Side-chain substitutions in a nanobody designed against MraZ

The target is the transcriptional regulator MraZ from Bacteroidota: MYQLLGEYPCKIDAKGRLRLPSGLIDQLPSDERDLFVINRGFEGCLNLYPKKVWDEKTVQINKLNEFDLNSRRFKRAFLNGASHLKKDGADRVNLPNGLLEFAGIKGEAVLAAVNDRVEIWSKEQWKSQMEIDPAEFAKLAQATLGNAGKEGSETAPPMT

The starting nanobody (VHH) is: EVQLVESGGGVVQPGGSLRLSCAASGFTLSDVSTYWYRQAAGIERELIASIGIFGRIQYVDSVKGRFTISRDNSENTMYLQMNSLRAEDTGLYYCAAQIIEDDDPDPYSEYWGQGTLVTVSS

Modelled complex:
């Protein structure tokens, strides 16, 4: 329903607390700003979902064929390590240490909005995602198009 | 003192173009995440375009292909080129920046301009 935008540098304190940026929260409907679910991302990041978005995805995932091995493996991977989060009066959520270790987050993070969810990356890993060498990018594009068809990532026009 | 000043708004016919500017002082635009928002009367602000700290640009679907965000580091100014304007683009346009301060336990500050009005009407 909503399209979340923006990229928000943040810090996570020693207790694993992250203050959500108001620019991100204000994009959510007013009754969907307090409850979230976080799980492991597939690329070494974390996925942060508004609770309503998580519930919708869970309905779809629970309809997968339980007799199909790949469907059971995906369901397990999606739910693995998932934690419900409640935003407090200071706009903070507590991130579980196990998820922070998985994502390599030690303090500095970037919240990158992607459609209906937010990816949380360590600042270092996010920088690596953004700074692909042109020659290396050409190799990645060739391998991707040759194997699985088109996967587009939208790259910004050059900055002047 | 951190300051953001928008300019370039005005009245334009449907299908027309405008270029908005956001001049920054007190910090370097290329070091931070920056944003364009718009606000129609009676509605909460909508984020429409952003530039991340490593240069990633995003647009909301309703402006993609029509609006272009850019910056000129020598002038410390961010731009929003708006083409093919529609009546629904009418609103107050704000630029914003998020600045991270290393020694603060809640270490980010959001700064906003005062806005520039864009009216798309015949």
């Amino acid at each position: 329903m909503y399209q979340l935008l923006g990229e928000y540098p943040c810090k996570i304190d020693a207790k694993g607390r992250l203050r959500l940026p108001s620019g991100l929260i204000d994009q959510l409907p007013s009754d969907e700003r307090d409850l979230f679910v976080i799980n492991r991302g597939f690329e070494g990041c974390l996925n942060l979902y508004p609770k309503k978005v998580w519930d919708e995805k869970t309905v779809q995932i629970n309809k997968l064929n339980e007799f199909d091995l790949n469907s059971r493996r995906f369901k397990r991977a999606f739910l693995n390590g998932a934690s419900h989060l409640k935003k407090d009066g200071a706009d903070r959520v507590n991130l579980p240490n196990g998820l922070l270790e998985f994502a390599g987050i030690k303090g500095e993070a970037v919240l990158a909005a992607v459609n209906d969810r937010v990816e949380i990356w360590s600042k270092e890993q996010w920088k690596s995602q953004m700074e692909i060498d042109p020659a290396e990018f050409a190799k990645l594009a060739q391998a991707t198009l040759g194997n699985a068809g088109k996967e587009g990532s939208e790259t910004a026009p050059p900055m002047t | 003192e951190v300051q953001l000043v928008e300019s370039g708004g005005g009245v334009v016919q449907p299908g027309g173009s405008l270029r908005l500017s956001c001049a920054a002082s007190g910090f370097t635009l290329s070091d931070v995440s920056t944003y364009w928002y718009r606000q129609a009367a009676g509605i909460e602000r909508e984020l429409i375009a952003s530039i991340g700290i490593f240069g990633r640009i995003q647009y909301v679907d309703s402006v993609k292909g029509r609006f272009t965000i850019s910056r000129d580091n020598s002038e410390n100014t961010m731009y929003l080129q708006m083409n093919s304007l529609r009546a629904e683009d009418t609103g107050l346009y704000y630029c914003a920046a998020q600045i991270i301060e290393d020694d603060d336990p809640d270490p980010y500050s959001e700064y906003w301009g005062q806005g520039t009005l864009v009216t798309v009407s015949s």

The site centers on target residues L5 to K11, mostly a strand. On one side lie target R19 to G23, and on the other a target helix bearing K123, W126, K127 and M130. All structures and binding changes here are computed predictions, not laboratory observations. Numbering is sequential along each chain, not by an antibody scheme. Each trial makes one substitution in the parent sequence, meaning the best binder design so far.

Trial 1. F54→L replaces a CDR2 ring that lies against target K123, W126, K127 and M130. The variant is a much poorer predicted binder. It has no reliable pose to inspect, but leucine plausibly covers this stretch of helix less well than a broad, flat ring.

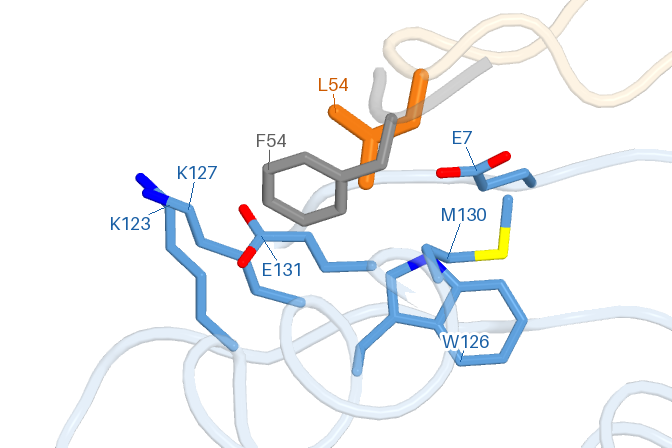
F54→L near target K123, W126, K127 and M130, with the old side chain gray, the new one orange and target residues blue. Here and below, any dashes link polar atoms that lie close in one sampled model; some don't hold up in repeat predictions, and the text doesn't count them.

Trial 2. D103→E lengthens a CDR3 acid that has no lasting contact with the target. Computed binding is essentially unchanged. Glutamate finds no partner either, so the extra methylene probably matters little, and the parent sequence keeps aspartate.

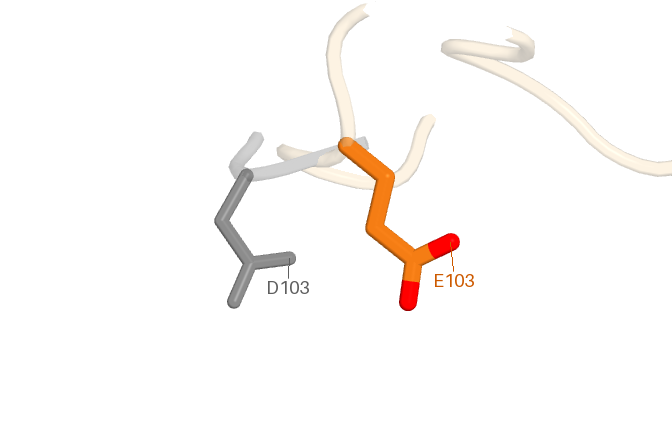
D103→E, with no target residue near enough to draw.

Trial 3. Q98→Y changes a CDR3 glutamine that touches target Y8 and hydrogen-bonds to the backbone of target P9. The substitution is predicted to be harmless, but offers no gain and is not kept. Tyrosine reaches target Y8 and P21 without the hydrogen bond, while binder F54 loses target K123 and binder P107 loses target K11. The gains and losses may cancel.

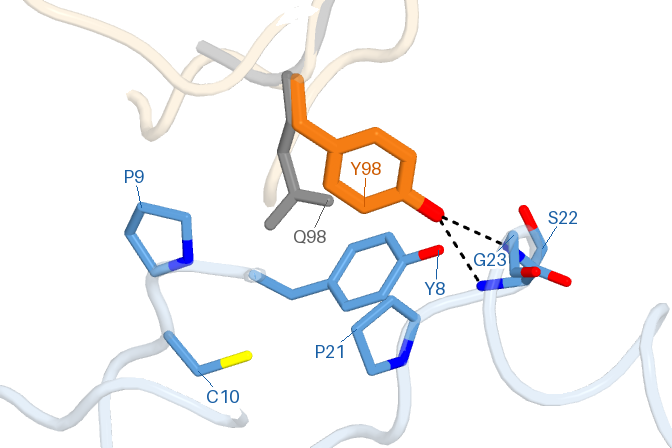
Q98→Y beside target Y8, P9 and P21.

Trial 4. S33→D alters a CDR1 serine that hydrogen-bonds to the backbone of target E7 and rests on target P9. Computed binding goes down sharply, and no dependable pose emerges. A likely problem is that aspartate cannot donate a hydrogen bond as serine can, and brings negative charge next to a glutamate.

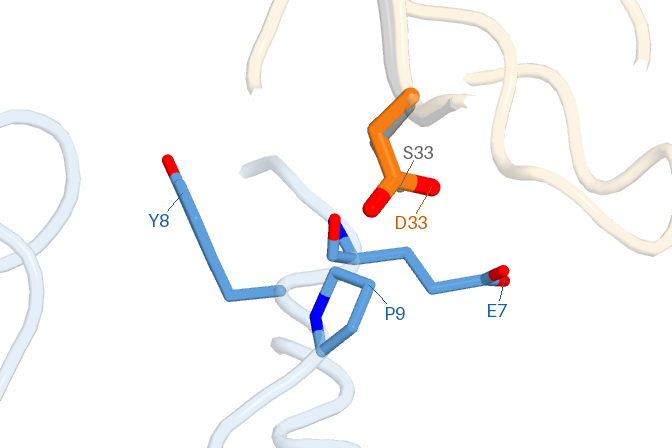
S33→D beside target E7, Y8 and P9.

Trial 5. I57→N puts a polar group at a CDR2 position with no consistent target contact. The calculation is indifferent, so isoleucine stays. Asparagine also remains unengaged, and the accompanying loss of contact between binder F54 and target K123 seems to cost little.

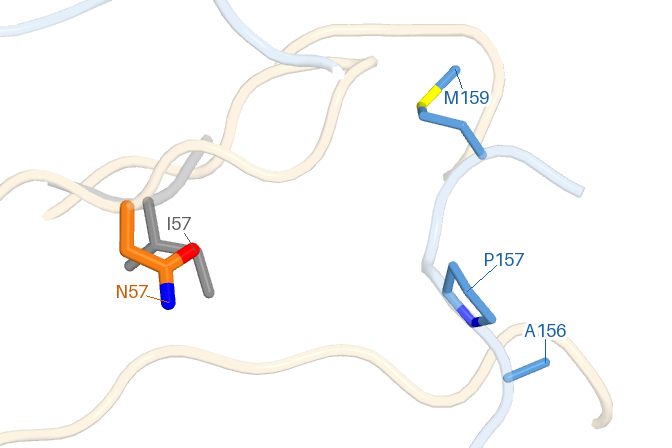
I57→N with target A156, P157 and M159.

Trial 6. R56→A trims a CDR2 arginine that leans on target W126 and M130. This is expected to hurt. The complex cannot be placed with confidence, but alanine is presumably too short to supply the packing surface of arginine's long side chain.

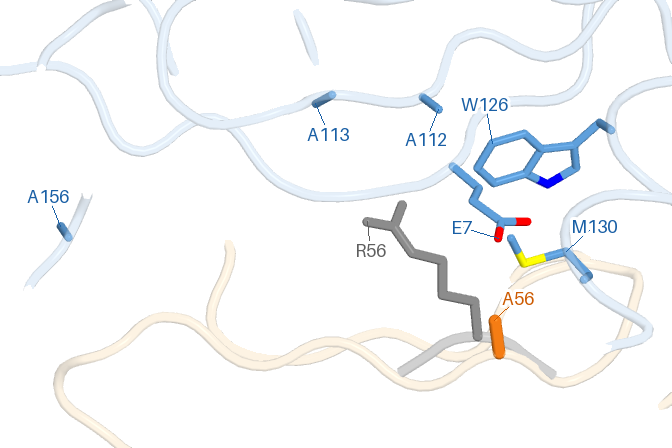
R56→A near target E7, W126 and M130.

Trial 7. F54→E puts an acid in place of the ring contacting target K123, W126, K127 and M130. It is disfavored by the calculation. The pose is uncertain, but any attraction to the two target lysines apparently fails to repay the lost aromatic packing.

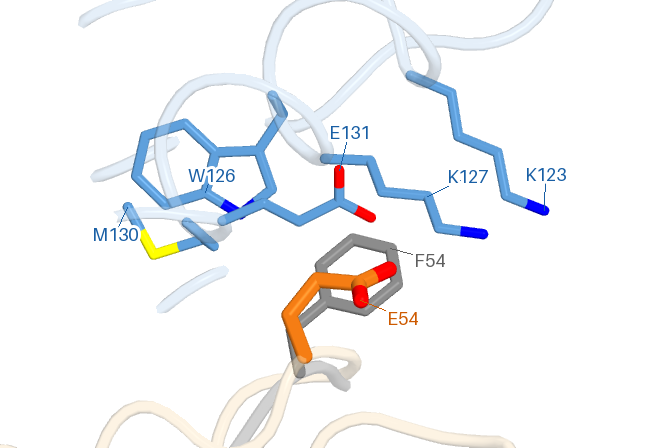
F54→E near target K123, W126, K127 and M130.

Trial 8. F54→D substitutes a shorter acid for the same ring on the target helix. It is predicted to be very harmful, again without a trustworthy pose. Leucine and both acids all fall short, suggesting that the ring's size and shape matter beyond simple hydrophobicity. Why glutamate suffers least is unclear.

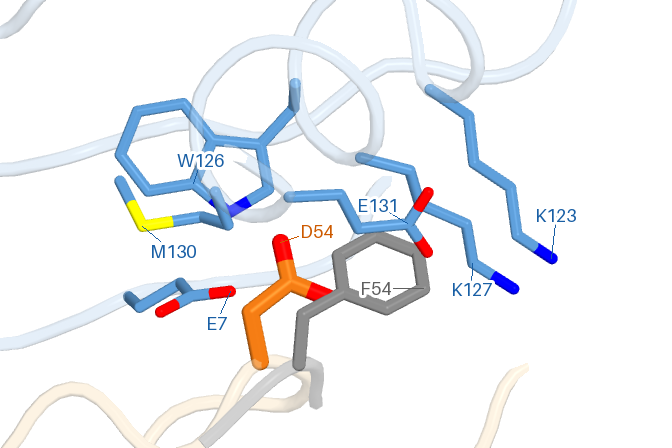
F54→D near target K123, W126, K127 and M130.

Trial 9. I53→K changes a CDR2 residue that touches target P9 and hydrogen-bonds through its own backbone to target E7. Computed binding holds level, and lysine is not adopted. Both contacts survive, and binder F54 gains contacts with target E7 and V110. Repulsion between the new lysine and nearby target K123 may offset those additions.

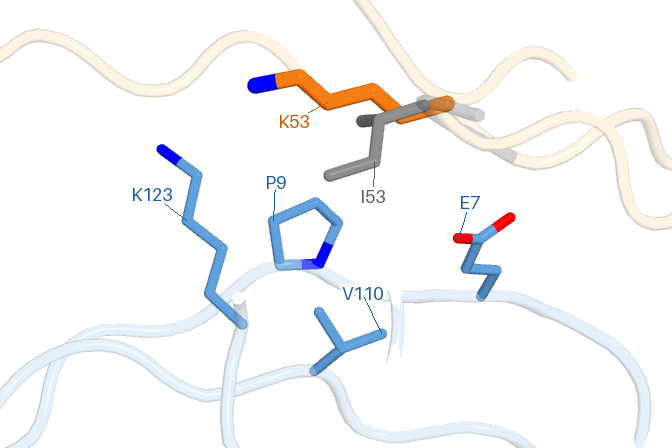
I53→K among target E7, P9, V110 and K123.

Trial 10. Q98→H revisits the glutamine that contacts target Y8 and the backbone of target P9. The result is a better predicted binder and becomes the parent sequence. Histidine keeps the hydrogen bond while nestling against target Y8, P9 and P21. It seems to combine ring packing with polar bonding, where tyrosine trades one for the other.

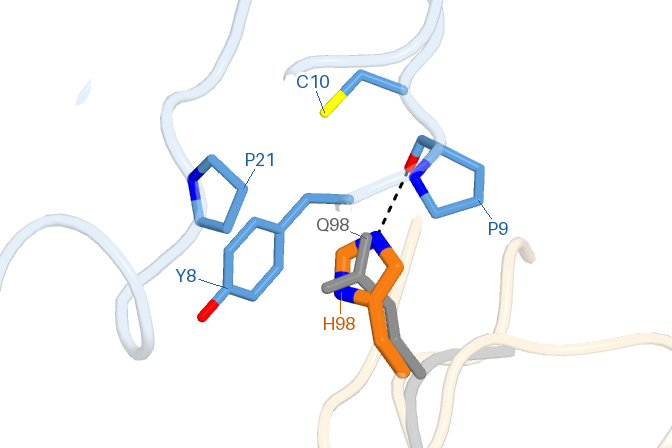
Q98→H beside target Y8, P9, C10 and P21.

Trial 11. Y108→R replaces a CDR3 tyrosine that sits against target R19 and P21 and hydrogen-bonds to the backbone of target R19 and L20. Computed binding goes down. Arginine makes no stable contact, binder E110 loses its hydrogen bonds to target S22 and G23, and binder I100 leaves target P9. The tyrosine probably steadies much of the loop, and positive charge may be unwelcome near target R19.

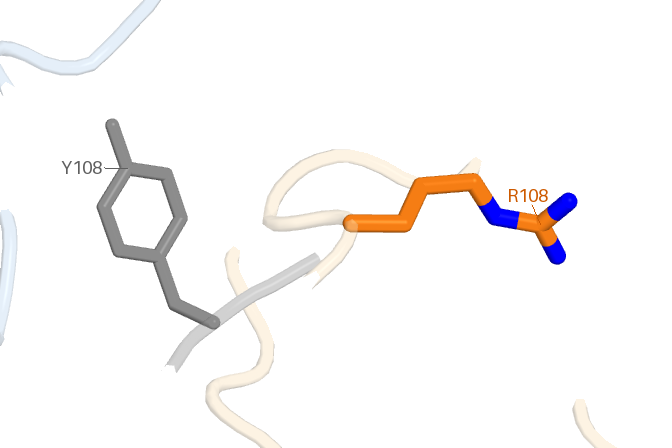
Y108→R, with the old binder overlaid on the new pose and no target residue near enough to draw.

Trial 12. Y35→F removes the hydroxyl from a CDR1 tyrosine that meets target Y8 and hydrogen-bonds to the backbone of target E7. The substitution is favored by the calculation and is carried forward. Phenylalanine retains only the packing with target Y8, and binder F54 loses touch with target K123. These contacts do not explain the gain, though burying the hydroxyl may cost more than its hydrogen bond returns.

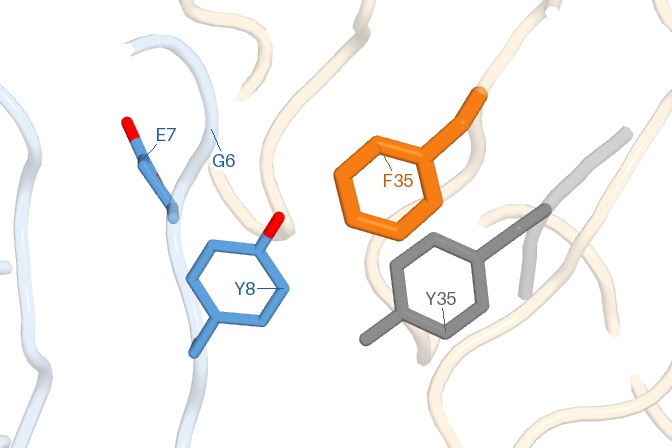
Y35→F beside target G6, E7 and Y8.

Trial 13. H98→Q restores glutamine, now alongside binder F35, where histidine touches target Y8, P9 and P21. The reversal is predicted to be harmful, so histidine stays. Glutamine still bonds to the backbone of target P9 but packs only against target Y8, which points to broader packing as histidine's advantage here.

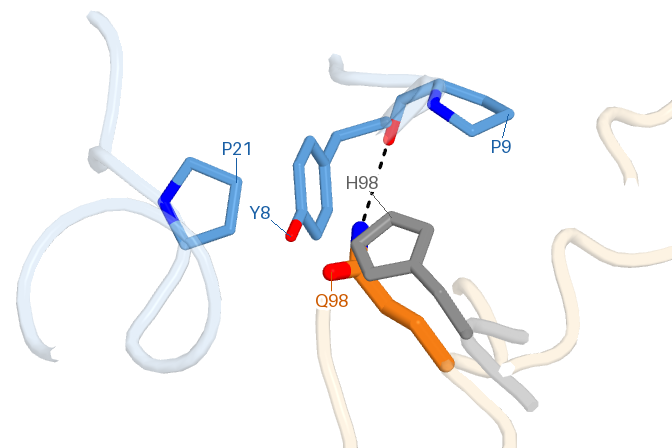
H98→Q beside target Y8, P9 and P21.

Trial 14. P107→G removes a CDR3 proline that only grazes target K11 and R19. Computed binding goes up, and glycine joins the parent sequence. It merely brushes target K11, but other binder residues gain contacts: I100 with target C10, Y108 with target L20, and D106 through a salt bridge to target R92. Binder Y108 does give up its hydrogen bond to the backbone of target R19. A more flexible backbone may let the loop settle more closely overall.

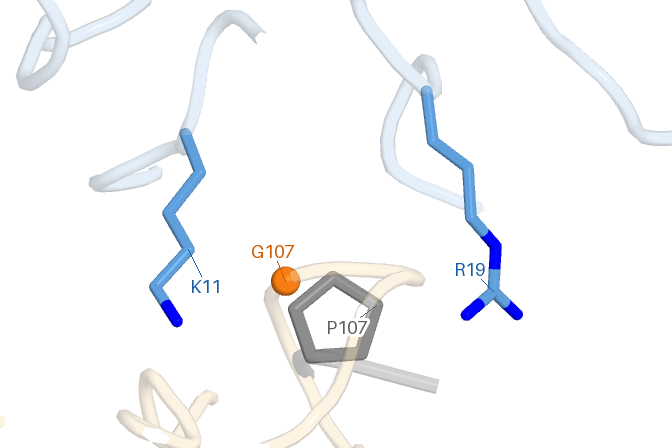
P107→G near target K11 and R19.

Trial 15. G52→Q adds a side chain where a CDR2 glycine just skims target E7. This variant is a poorer predicted binder. Glutamine contacts target G6 and E7 and hydrogen-bonds to the latter's backbone, but the pose moves. The binder framework gains polar contacts with target G23, D26 and R33, while binder F54 loses target W126 and K127 and binder R56 loses target E7. The added bulk likely levers CDR2 away from more valuable packing.

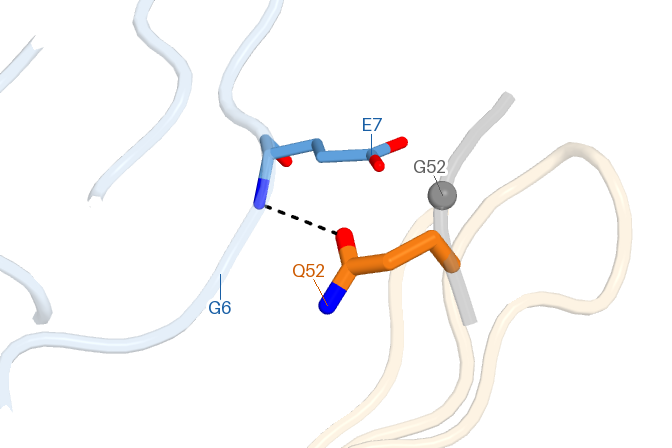
G52→Q beside target G6 and E7.

Trial 16. H98→Q is tried with binder G107 present, again replacing the ring against target Y8, P9 and P21. The calculation disfavors it. Glutamine keeps the hydrogen bond and this time reaches both target Y8 and P21, but still lacks packing against target P9, which may be part of what sets histidine apart.

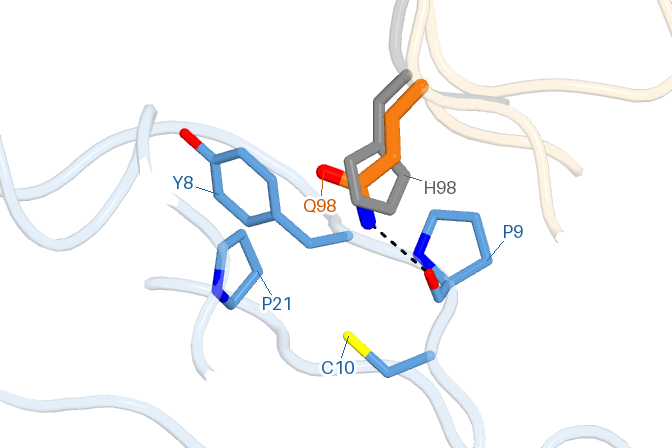
H98→Q with target Y8, P9, C10 and P21.

Trial 17. I100→L moves the branch point of a CDR3 side chain lying along target P9, C10 and K11. It is expected neither to help nor to hurt, and isoleucine is retained. Leucine covers the same residues, although binder Y108 loses its packing with target L20. Either aliphatic shape appears adequate.

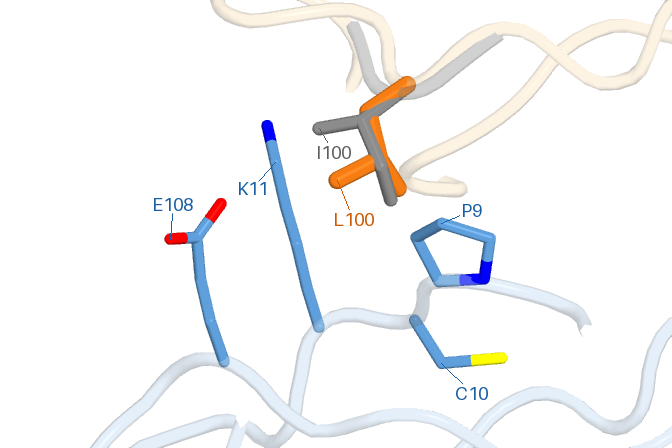
I100→L along target P9, C10 and K11.

Trial 18. F35→I exchanges the CDR1 ring resting on target Y8 for a branched side chain. Computed binding falls, so phenylalanine remains. Isoleucine hardly reaches target Y8. Binder I53 and R56 gain hydrogen bonds to target E7 and A113, respectively, while that arginine stops packing against target E7. The new bonds apparently cannot replace the contact between two aromatic rings.

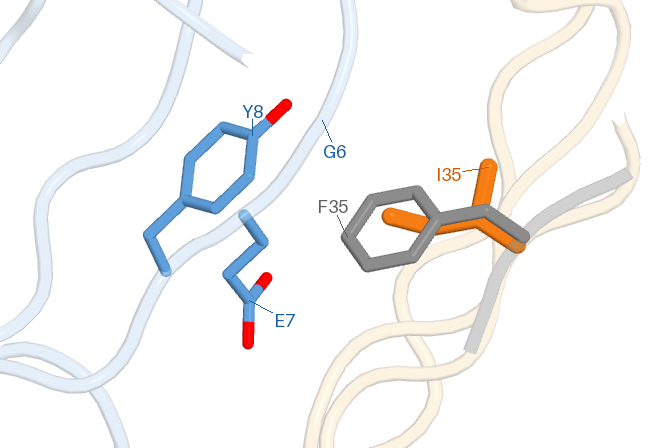
F35→I beside target G6, E7 and Y8.

The best design carries Y35→F, Q98→H and P107→G and is a far better predicted binder than the start. Its sequence is: EVQLVESGGGVVQPGGSLRLSCAASGFTLSDVSTFWYRQAAGIERELIASIGIFGRIQYVDSVKGRFTISRDNSENTMYLQMNSLRAEDTGLYYCAAHIIEDDDPDGYSEYWGQGTLVTVSS

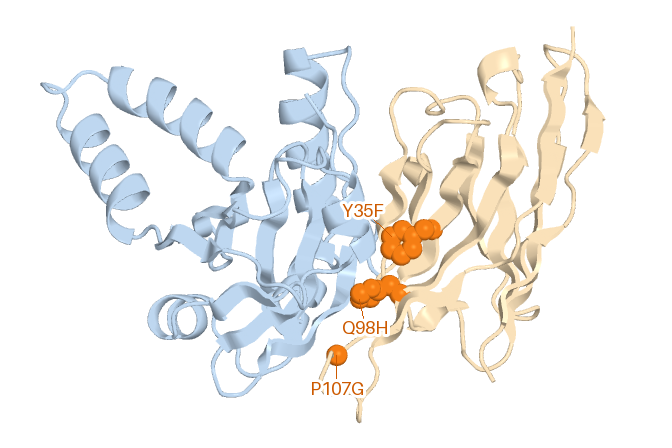
The whole final complex, with the target pale blue, the binder pale orange and the substituted positions 35, 98 and 107 as orange spheres.

The final interface is modelled with confidence, and the predictions favor binder rings at its main packing sites: F54 against the target helix around W126, F35 on target Y8, and Y108 across target R19 to P21. At binder position 98 they prefer histidine, which both packs and hydrogen-bonds to the target strand. Long R56 and an aliphatic residue at binder position 100 add further packing.

Around these anchors, the predictions favor small binder residues: serine at 33, bonded to the backbone of target E7, and glycine at 52 and 107. Binder positions 53, 57 and 103 tolerate the one alternative tried at each. The changes predicted to be worth avoiding are removing the rings, shortening 56 to alanine, placing an acid at 33 or 54, and adding bulk at 52.